# Design review of an antibody Fv against a YabP/YqfC family sporulation protein

Target, a YabP/YqfC family sporulation protein from Eubacteriales: MTQVHFYDQTCVHVDGYRQIVSFDTTQVLLRCKKNMLVIEGNALRIASFDEAEITVRGDIAAVRWKVEEAEKHA

Starting Fv: VH: EVQLVESGGGLMRPGGSLKLSCAASGFTFNKYAMSWVRQTPEKRLEWVAYIINGGAIAYYADTEKGRFTISRDNAKNTLYLQLSSLKIEDTAMYYCVRVQLEFEFTLYWGQGTSVTVSS VL: DIKMTQSPSSMYASLGERVTFTCKASQDVDDFVSWFQQRPGKSPKTLIYRASNLEDGVPSRFSGSGSGQDYSLTISSLEYEDMGVYFCLQYDLQPYTFGGGTKLELK

Co-folded model of the target and the binder:
């Protein structure tokens, strides 16, 4: 179960992610159970993390699900 | 074309140190996680280390217990593995691997560099 | 670490035969299982990701199934080019871990 907690516009805590897929100062991509979680902003940095939880600080603009598109259509 | 060229392998004695390098080309290196995977003489595959695209976070297998360090230089498109306190069990072909991990999961492998540890 | 157990270590099969490889995880890996084929002298090649999804360019005779701790790879009709060693991998939790492999040889 993935939970996302916002602390004002400067911090996002995610519980229940599976893998940090990519990280840069404007975007963090996390693999969760079925979908990807995208954290968007500026000056993003990892404040803490372990196998299941991560805290990202910076100027948080958005957090959204990136769902797998219907890749099986041709 | 994705190319991964490993170097730095060799014959070592137990307790020695060695630094492996992997030159990457044909893709935007700093957008991808990278790994070292080794194949033992018994043909077992072992995931040794994994480093995220920016280099800030790395993961290691328990088998090396803090003896190895993965790092990357994104300006030089180069992945590294520092091997320390080598054991006979570390004898293997060491592969540089690009990890493509979004909805698909695909590994792109280099040709490998051989590390032999013997007394 | 999550242990992936493959058995048997080798098997023999005839052309056209249906072949099934099995892999057991030491805990639920939530379908984050990939299957690889390694031909002699070559690097491994991804066949299946996420337990049942076929990688682009992999023949449709390959299929994957399973859930929880139990996963399998099936070749519906064996061809000459299918000889090699087959590995499962869990990529649910770091460190990612491979099974011990199953060698497939032609009768």
């Amino acid at each position: 179960m993935t939970q996302v907690h916002f602390y004002d516009q400067t911090c996002v805590h995610v519980d229940g992610y599976r893998q940090i897929v990519s990280f840069d100062t404007t975007q963090v991509l996390l693999r969760c159970k079925k979908n990807m979680l995208v954290i968007e902003g500026n000056a993003l940095r990892i404040a803490s993390f372990d196998e299941a939880e991560i805290t990202v600080r910076g100027d948080i603009a958005a957090v959204r699900w990136k769902v797998e598109e219907a890749e099986k259509h041709a | 074309e994705v190319q991964l060229v490993e170097s730095g392998g060799g014959l070592m004695r137990p307790g020695g140190s060695l630094k492996l390098s992997c030159a990457a080309s044909g893709f935007t290196f700093n957008k991808y996680a990278m790994s070292w995977v080794r194949q033992t003489p018994e043909k077992r595959l072992e995931w040794v280390a994994y480093i995220i695209n920016g280099g800030a976070i790395a993961y290691y297998a328990d088998t090396e217990k803090g003896r190895f360090t993965i790092s990357r230089d994104n300006a030089k498109n180069t992945l590294y593995l520092q091997l320390s306190s080598l054991k006979i069990e570390d004898t293997a072909m060491y592969y540089c691997v690009r990890v493509q991990l979004e909805f698909e999961f695909t590994l792109y492998w280099g040709q490998g560099t051989s590390v032999t540890v013997s007394s | 670490d999550i242990k992936m157990t493959q058995s048997p270590s080798s098997m023999y099969a005839s052309l056209g035969e249906r072949v099934t490889f099995t892999c057991k995880a030491s805990q639920d890996v939530d379908d984050f299982v990939s299957w690889f084929q390694q031909r002699p002298g070559k690097s491994p090649k991804t066949l299946i990701y996420r337990a049942s999804n076929l990688e682009d360019g992999v023949p449709s005779r390959f299929s994957g199934s399973g859930s929880g701790q139990d996963y399998s790879l099936t070749i519906s009709s064996l061809e000459y080019e299918d000889m090699g060693v087959y590995f499962c991998l869990q990529y649910d939790l770091q460190p990612y871990t491979f099974g011990g492999g199953t060698k497939l040889e032609l009768k």

Binder residues are marked HC (heavy chain) or LC (light chain). Numbering is sequential along each chain and follows no antibody scheme.

The site centres on the target strand from R18 to D24. HC Y50, HC L101, LC Q94 and LC Y96 surround target Q19, while HC N53 meets target S22 and F23, and HC K31 pairs with target D24. HC I57 lies against a hydrophobic patch formed by target I46 and F49. CDR-H3 reaches target L29, M36 and K66 to E68, and the light chain faces the basic target residues R18, R31 and K33. All structures and outcomes here are computed predictions, not laboratory measurements.

1. HC N53E changes a CDR-H2 asparagine that rests against target S22 and hydrogen-bonds to the backbone of target F23. The mutant is predicted to associate far less readily than the starting design. It has no reliable modelled pose. Glutamate is longer, charged and unable to donate a hydrogen bond, so it probably cannot reproduce the backbone contact.

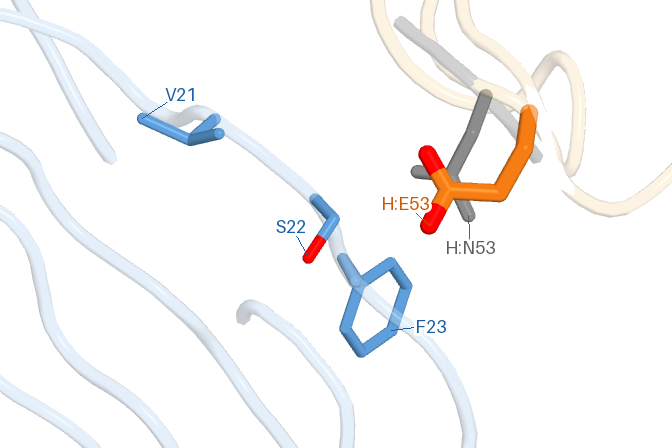
HC N53E beside target V21, S22 and F23, with the old side chain gray, the new one orange and target residues blue. Only one of the repeated predictions is pictured each time, with dashes for its possible hydrogen bonds; the text counts only contacts that most of the models share.

2. HC G54S adds a side chain at a CDR-H2 glycine that only grazes target F23. With this change, predicted association seems to improve over the start. The serine packs against target F23, and HC A56 now does too, suggesting that the loop fits more closely around this aromatic residue. The mutant becomes the best design so far.

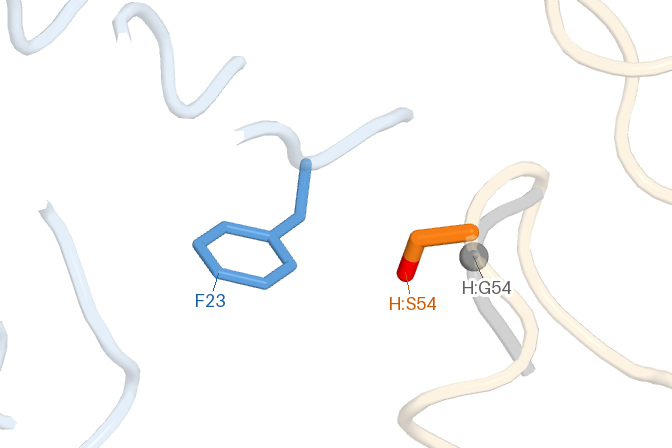
HC G54S beside target F23.

3. LC F32I replaces a CDR-L1 ring that lies against target R31. By prediction, this mutant may well bind less tightly than the best design so far, and it is dropped. Isoleucine only brushes target R31 and K33. In this setting, a flat ring probably covers the arginine better than a branched side chain can.

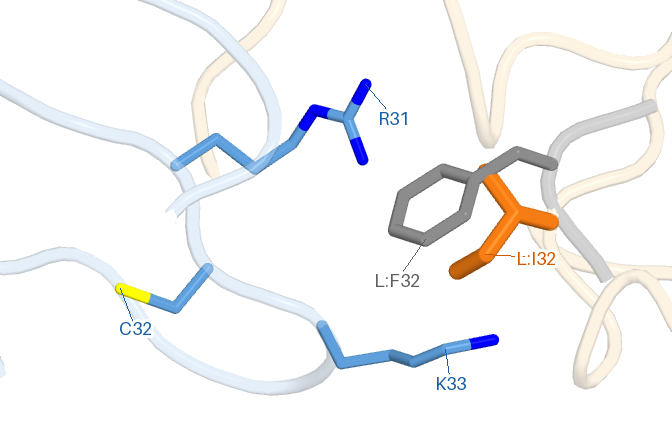
LC F32I with target R31, C32 and K33.

4. HC Y50R replaces the CDR-H2 tyrosine packed against target Q19. When it is introduced into the best design so far, predicted binding is weakened. The arginine hydrogen-bonds to target Q19 and the I20 backbone, and HC I52, HC I57 and HC Y59 also gain contacts with target I20. However, HC L101 leaves target Q19 and LC D30 loses its salt bridge to target K33. These losses may outweigh the gains.

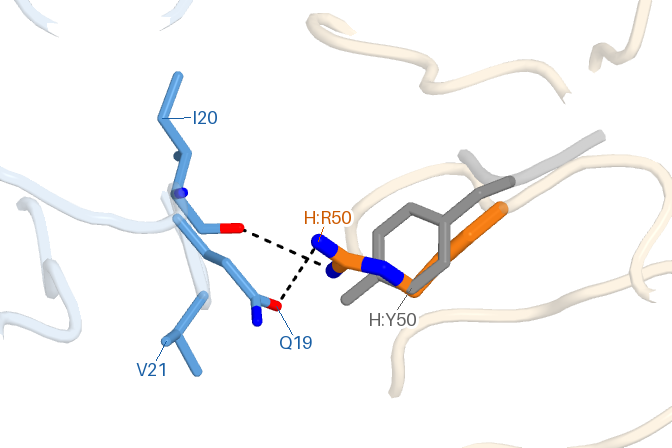
HC Y50R with target Q19, I20 and V21.

5. HC I52L alters a CDR-H2 residue in faint contact with target I20 and F23. This change tends to worsen modelled binding relative to the best design so far. Leucine packs more fully against target I20, so the contacts do not explain the decline.

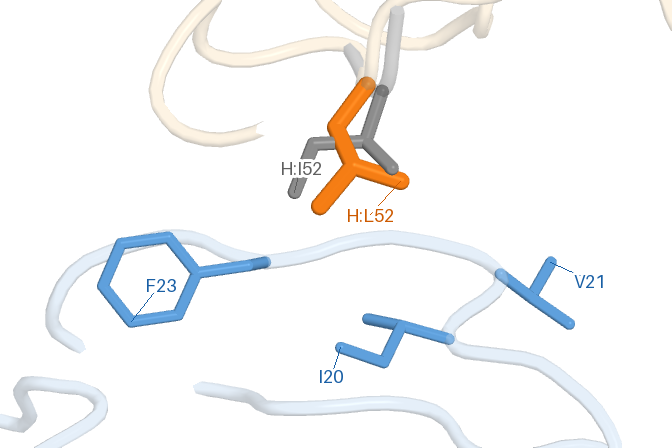
HC I52L near target I20, V21 and F23.

6. HC A33S adds a hydroxyl at a CDR-H1 position with no consistent target contact. The mutant is predicted to associate about as readily as the best design so far and is not kept. Serine grazes target V21, while LC R50 trades its salt bridge with target E68 for a hydrogen bond to the target K33 backbone, perhaps an even exchange.

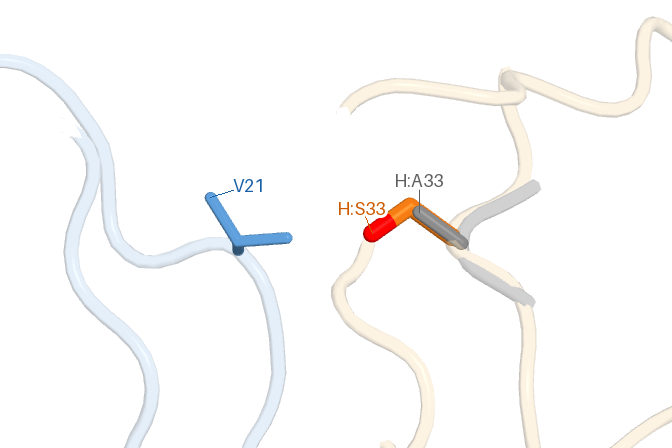
HC A33S beside target V21.

7. HC F103D replaces the CDR-H3 ring that lies across target M36, K66, V67 and E68. With it, predicted association seems to deteriorate sharply from the best design so far. Aspartate only skims target K66, E68 and E69, contacts around target Q19 rearrange, and HC A56 leaves target F23. Losing a broad nonpolar surface and placing an acid near two glutamates probably both hurt.

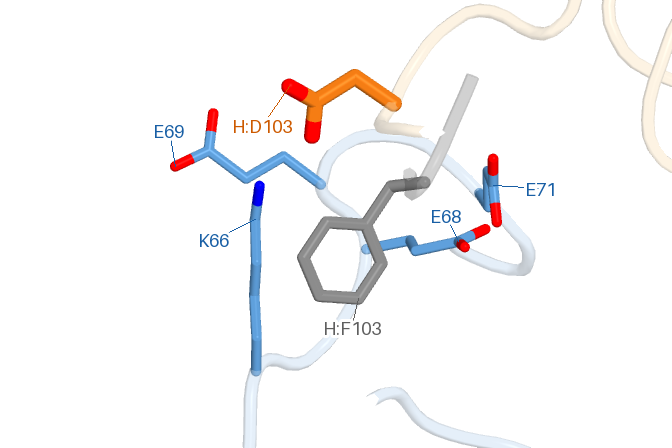
HC F103D with target K66, E68, E69 and E71, the old binder laid onto the new pose.

8. HC N53I puts a hydrophobic residue in place of the asparagine that touches target S22 and bonds to the target F23 backbone. The prediction is that this mutant may well bind far less tightly than the best design so far. No dependable pose emerges. Since both glutamate and isoleucine fare badly, the likely requirement is asparagine's compact, hydrogen-bonding amide.

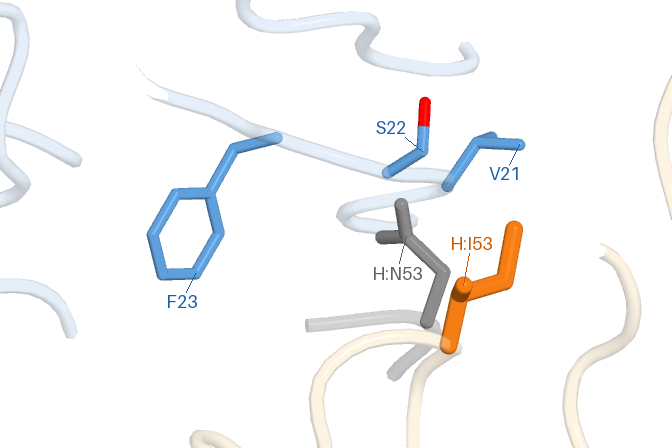
HC N53I beside target V21, S22 and F23.

9. LC Y96V removes a CDR-L3 tyrosine that hydrogen-bonds to target Q19. When it enters the best design so far, computed binding is weakened. Valine makes no lasting target contact. HC Y50 and LC Q94 also lose their contacts with target Q19, although the LC Y91 backbone gains one. The tyrosine's reach may help organize the group around this glutamine.

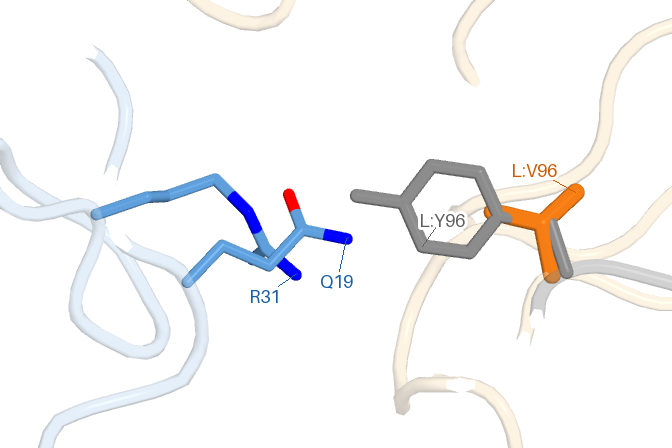
LC Y96V with target Q19 and R31.

10. HC Y59A truncates a CDR-H2 tyrosine that hydrogen-bonds to target Q19 in the best design so far. This change tends to worsen predicted binding greatly. Alanine falls short of the target, and new contacts from HC Y50 to target Q19 and HC I57 to target I20 do not compensate. Both the hydroxyl and the ring's bulk may matter.

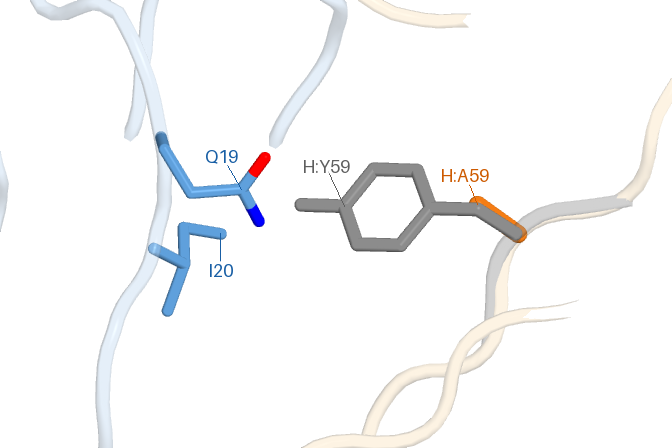
HC Y59A with target Q19 and I20.

11. HC Y50R, HC I52L and HC I57A come together in CDR-H2. The old residues respectively pack against target Q19, graze target I20 and F23, and cover target I46 and F49. The mutant is predicted to associate more readily than the best design so far, and all three changes are carried forward alongside HC G54S. HC R50 hydrogen-bonds to target Q19 and the I20 backbone, HC L52 rests on target I20, and HC A57 retains target F49. HC S54 swaps packing for a hydrogen bond to the target F23 backbone, HC Y59 bonds to the target I20 backbone, and HC L101 moves from target Q19 to V21. The first two changes are each unfavorable alone, so the smaller alanine may give them room to settle, but HC I57A is not tested separately.

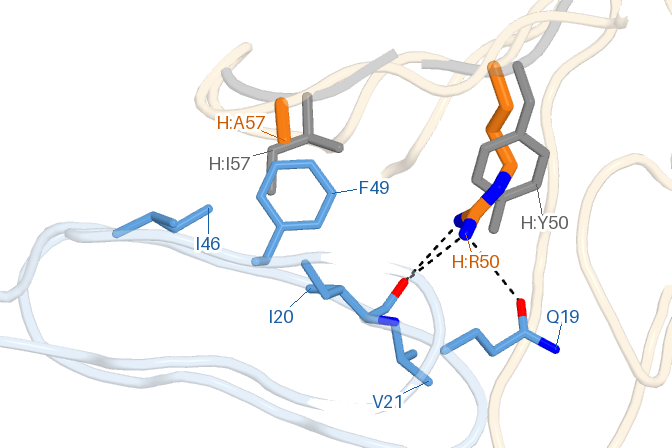
HC I57A and HC Y50R with target Q19, I20, V21, I46 and F49.

12. HC A33S is made beside the remodelled CDR-H2, where the alanine still lacks a stable target contact. With it, predicted association seems to hold, and the best design so far stays as it is. Serine brushes target V21, HC L101 returns from target V21 to Q19, and HC R50 and HC Y59 each lose a hydrogen bond. These contacts appear able to shift at little cost.

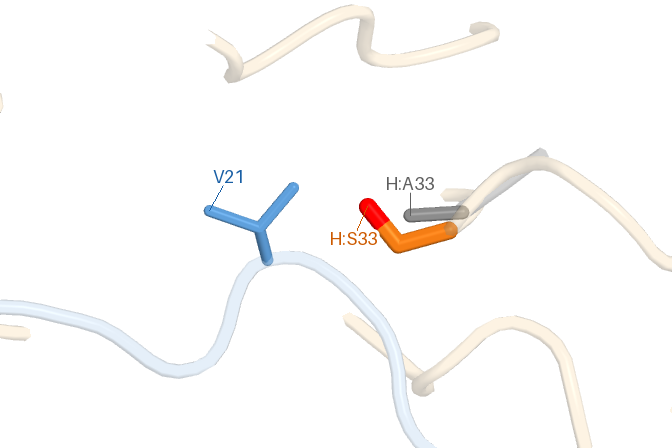
HC A33S near target V21.

13. LC F32I replaces the CDR-L1 ring, which now lies against target R31 and K34. As modelled, this mutant may well bind more tightly than the best design so far, and it takes over that role. Isoleucine barely reaches target R31, but CDR-H3 gains packing: HC F105 on target R31, HC E104 on target H73 and HC L101 on target Q19. HC E102 leaves target L29, and HC R50 and HC Y59 each give up a hydrogen bond. The contrast with mutant 3 suggests that removing the ring pays when CDR-H3 can cover the arginine instead.

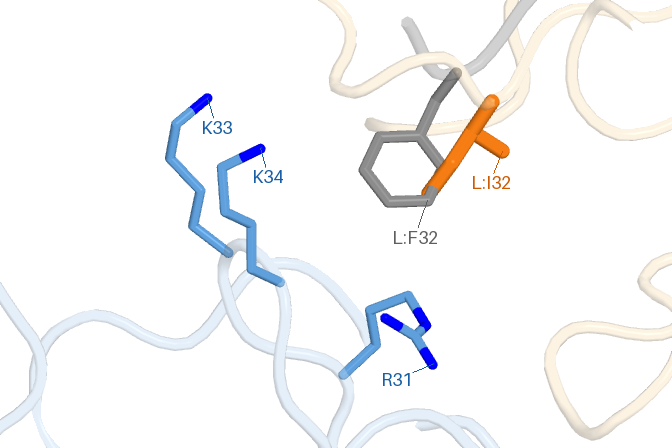
LC F32I with target R31, K33 and K34.

14. HC R50Y, HC L101K and LC L93I change residues that respectively bond to the target I20 backbone, pack against target Q19 and V21, and rest on target R18. When they are introduced into the best design so far, predicted binding is greatly weakened. The pose shifts: HC Y50 hydrogen-bonds to target Q19, HC K101 finds no regular partner, and LC I93 only skims target R18. CDR-L3 loses backbone bonds and packing at target Q19. A charge at a nonpolar contact is a plausible cause, but the three effects cannot be separated.

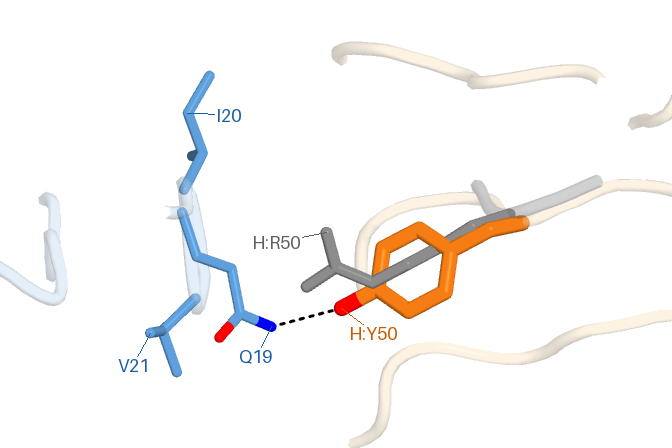
HC R50Y with target Q19, I20 and V21.

15. HC A56G, HC L101F and LC Y96F span three loops. The alanine touches target F23, the leucine lies on target Q19 and V21, and the tyrosine both packs against and hydrogen-bonds to target Q19. Together they tend to make computed binding much worse than in the best design so far. The pose is too uncertain to read. A looser CDR-H2, crowding by the new CDR-H3 ring or the missing CDR-L3 hydroxyl could each contribute.

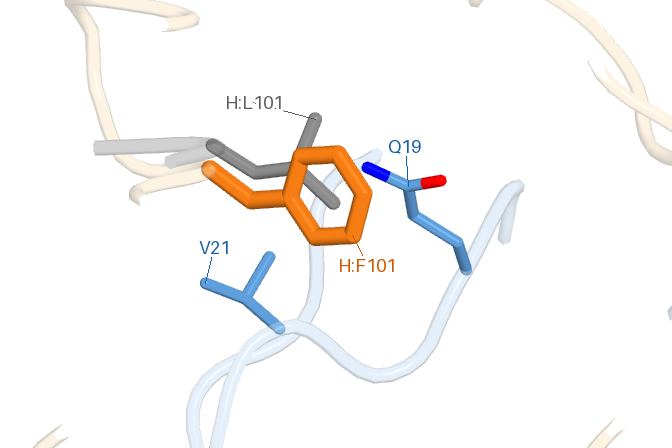
HC L101F with target Q19 and V21.

16. HC A57L enlarges the CDR-H2 alanine that sits against target F49. The mutant is predicted to associate less readily than the best design so far. Leucine reaches both target I46 and F49, and HC F103 gains target K66, while HC E104 loses target H73. Despite covering more of the patch, the extra bulk may disturb how this loop sits, which would agree with mutant 11.

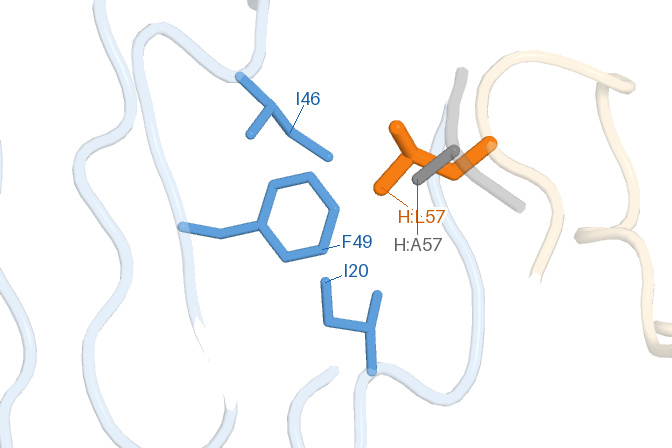
HC A57L with target I20, I46 and F49.

17. LC R50N replaces the CDR-L2 arginine that forms a salt bridge with target E68. With it, predicted association seems to deteriorate from the best design so far. Asparagine makes no persistent contact, LC D31 gains a salt bridge to target K34, and HC E104 leaves target H73. The short, neutral side chain probably cannot replace the original charge pair.

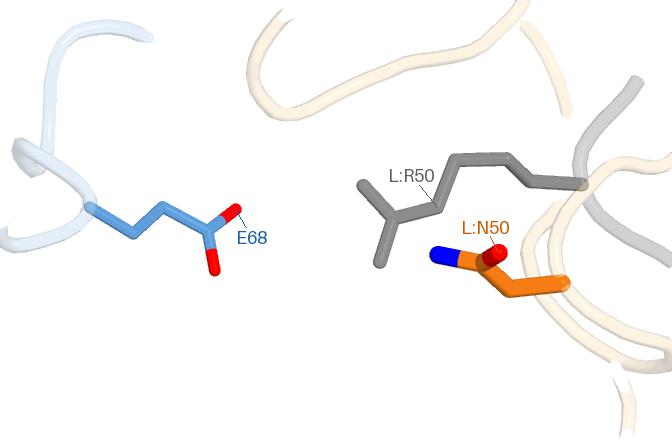
LC R50N beside target E68.

18. HC A33S changes the CDR-H1 alanine, which now lightly touches target V21. By prediction, this mutant may well bind about as tightly as the best design so far, and it is not kept. Serine has no steady partner, HC E102 regains target L29, and HC E104 loses target H73. That last loss is tolerated here, so it may not explain mutants 16 and 17.

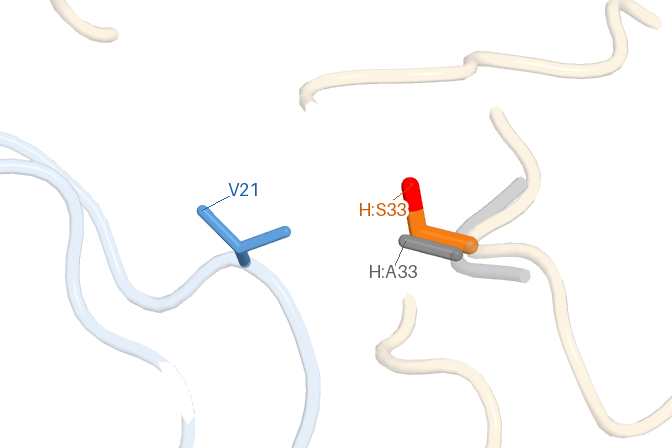
HC A33S with target V21.

The best design overall is mutant 13, which carries HC Y50R, HC I52L, HC G54S, HC I57A and LC F32I. Its interface is modelled with confidence, and its predicted binding is far better than that of the start.

Final Fv: VH: EVQLVESGGGLMRPGGSLKLSCAASGFTFNKYAMSWVRQTPEKRLEWVARILNSGAAAYYADTEKGRFTISRDNAKNTLYLQLSSLKIEDTAMYYCVRVQLEFEFTLYWGQGTSVTVSS VL: DIKMTQSPSSMYASLGERVTFTCKASQDVDDIVSWFQQRPGKSPKTLIYRASNLEDGVPSRFSGSGSGQDYSLTISSLEYEDMGVYFCLQYDLQPYTFGGGTKLELK

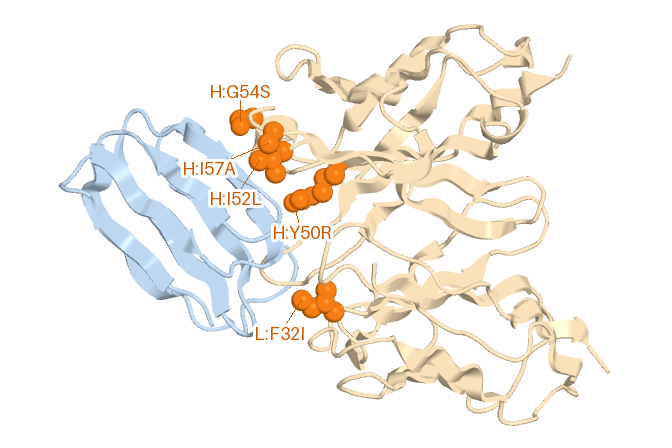
The whole final complex, with the target pale blue, the binder pale orange and side chains that differ from the start as orange spheres.

The predictions favor a binder whose CDR-H2 hydrogen-bonds to the target strand's backbone, with HC R50 at target I20 and HC N53 and HC S54 at target F23. Modest nonpolar side chains support this: HC L52 on target I20, HC A56 on target F23 and HC A57 on target F49. HC R50, HC L52 and HC A57 are favored as a set.

Around target Q19 and V21, the favored design keeps leucine at HC 101 and tyrosine at LC 96, although the leucine is only changed in combinations. The aromatic HC Y59 and HC F103, which end up on target F49 and E71, are also worth preserving. Target R31 appears to want a ring against it, from either LC F32 or HC F105. The light chain supplies complementary charges, with aspartates facing target R18, K33 and K34 and LC R50 facing target E68.

The predictions argue against replacing HC N53, truncating HC Y59 or LC Y96, putting an acid at HC 103, neutralizing LC R50, or enlarging HC A57 in the remodelled loop. Serine at HC 33 offers no clear gain. Added contacts alone do not ensure better predicted binding, and a change that is unfavorable in one design can become favorable once other parts of the interface change.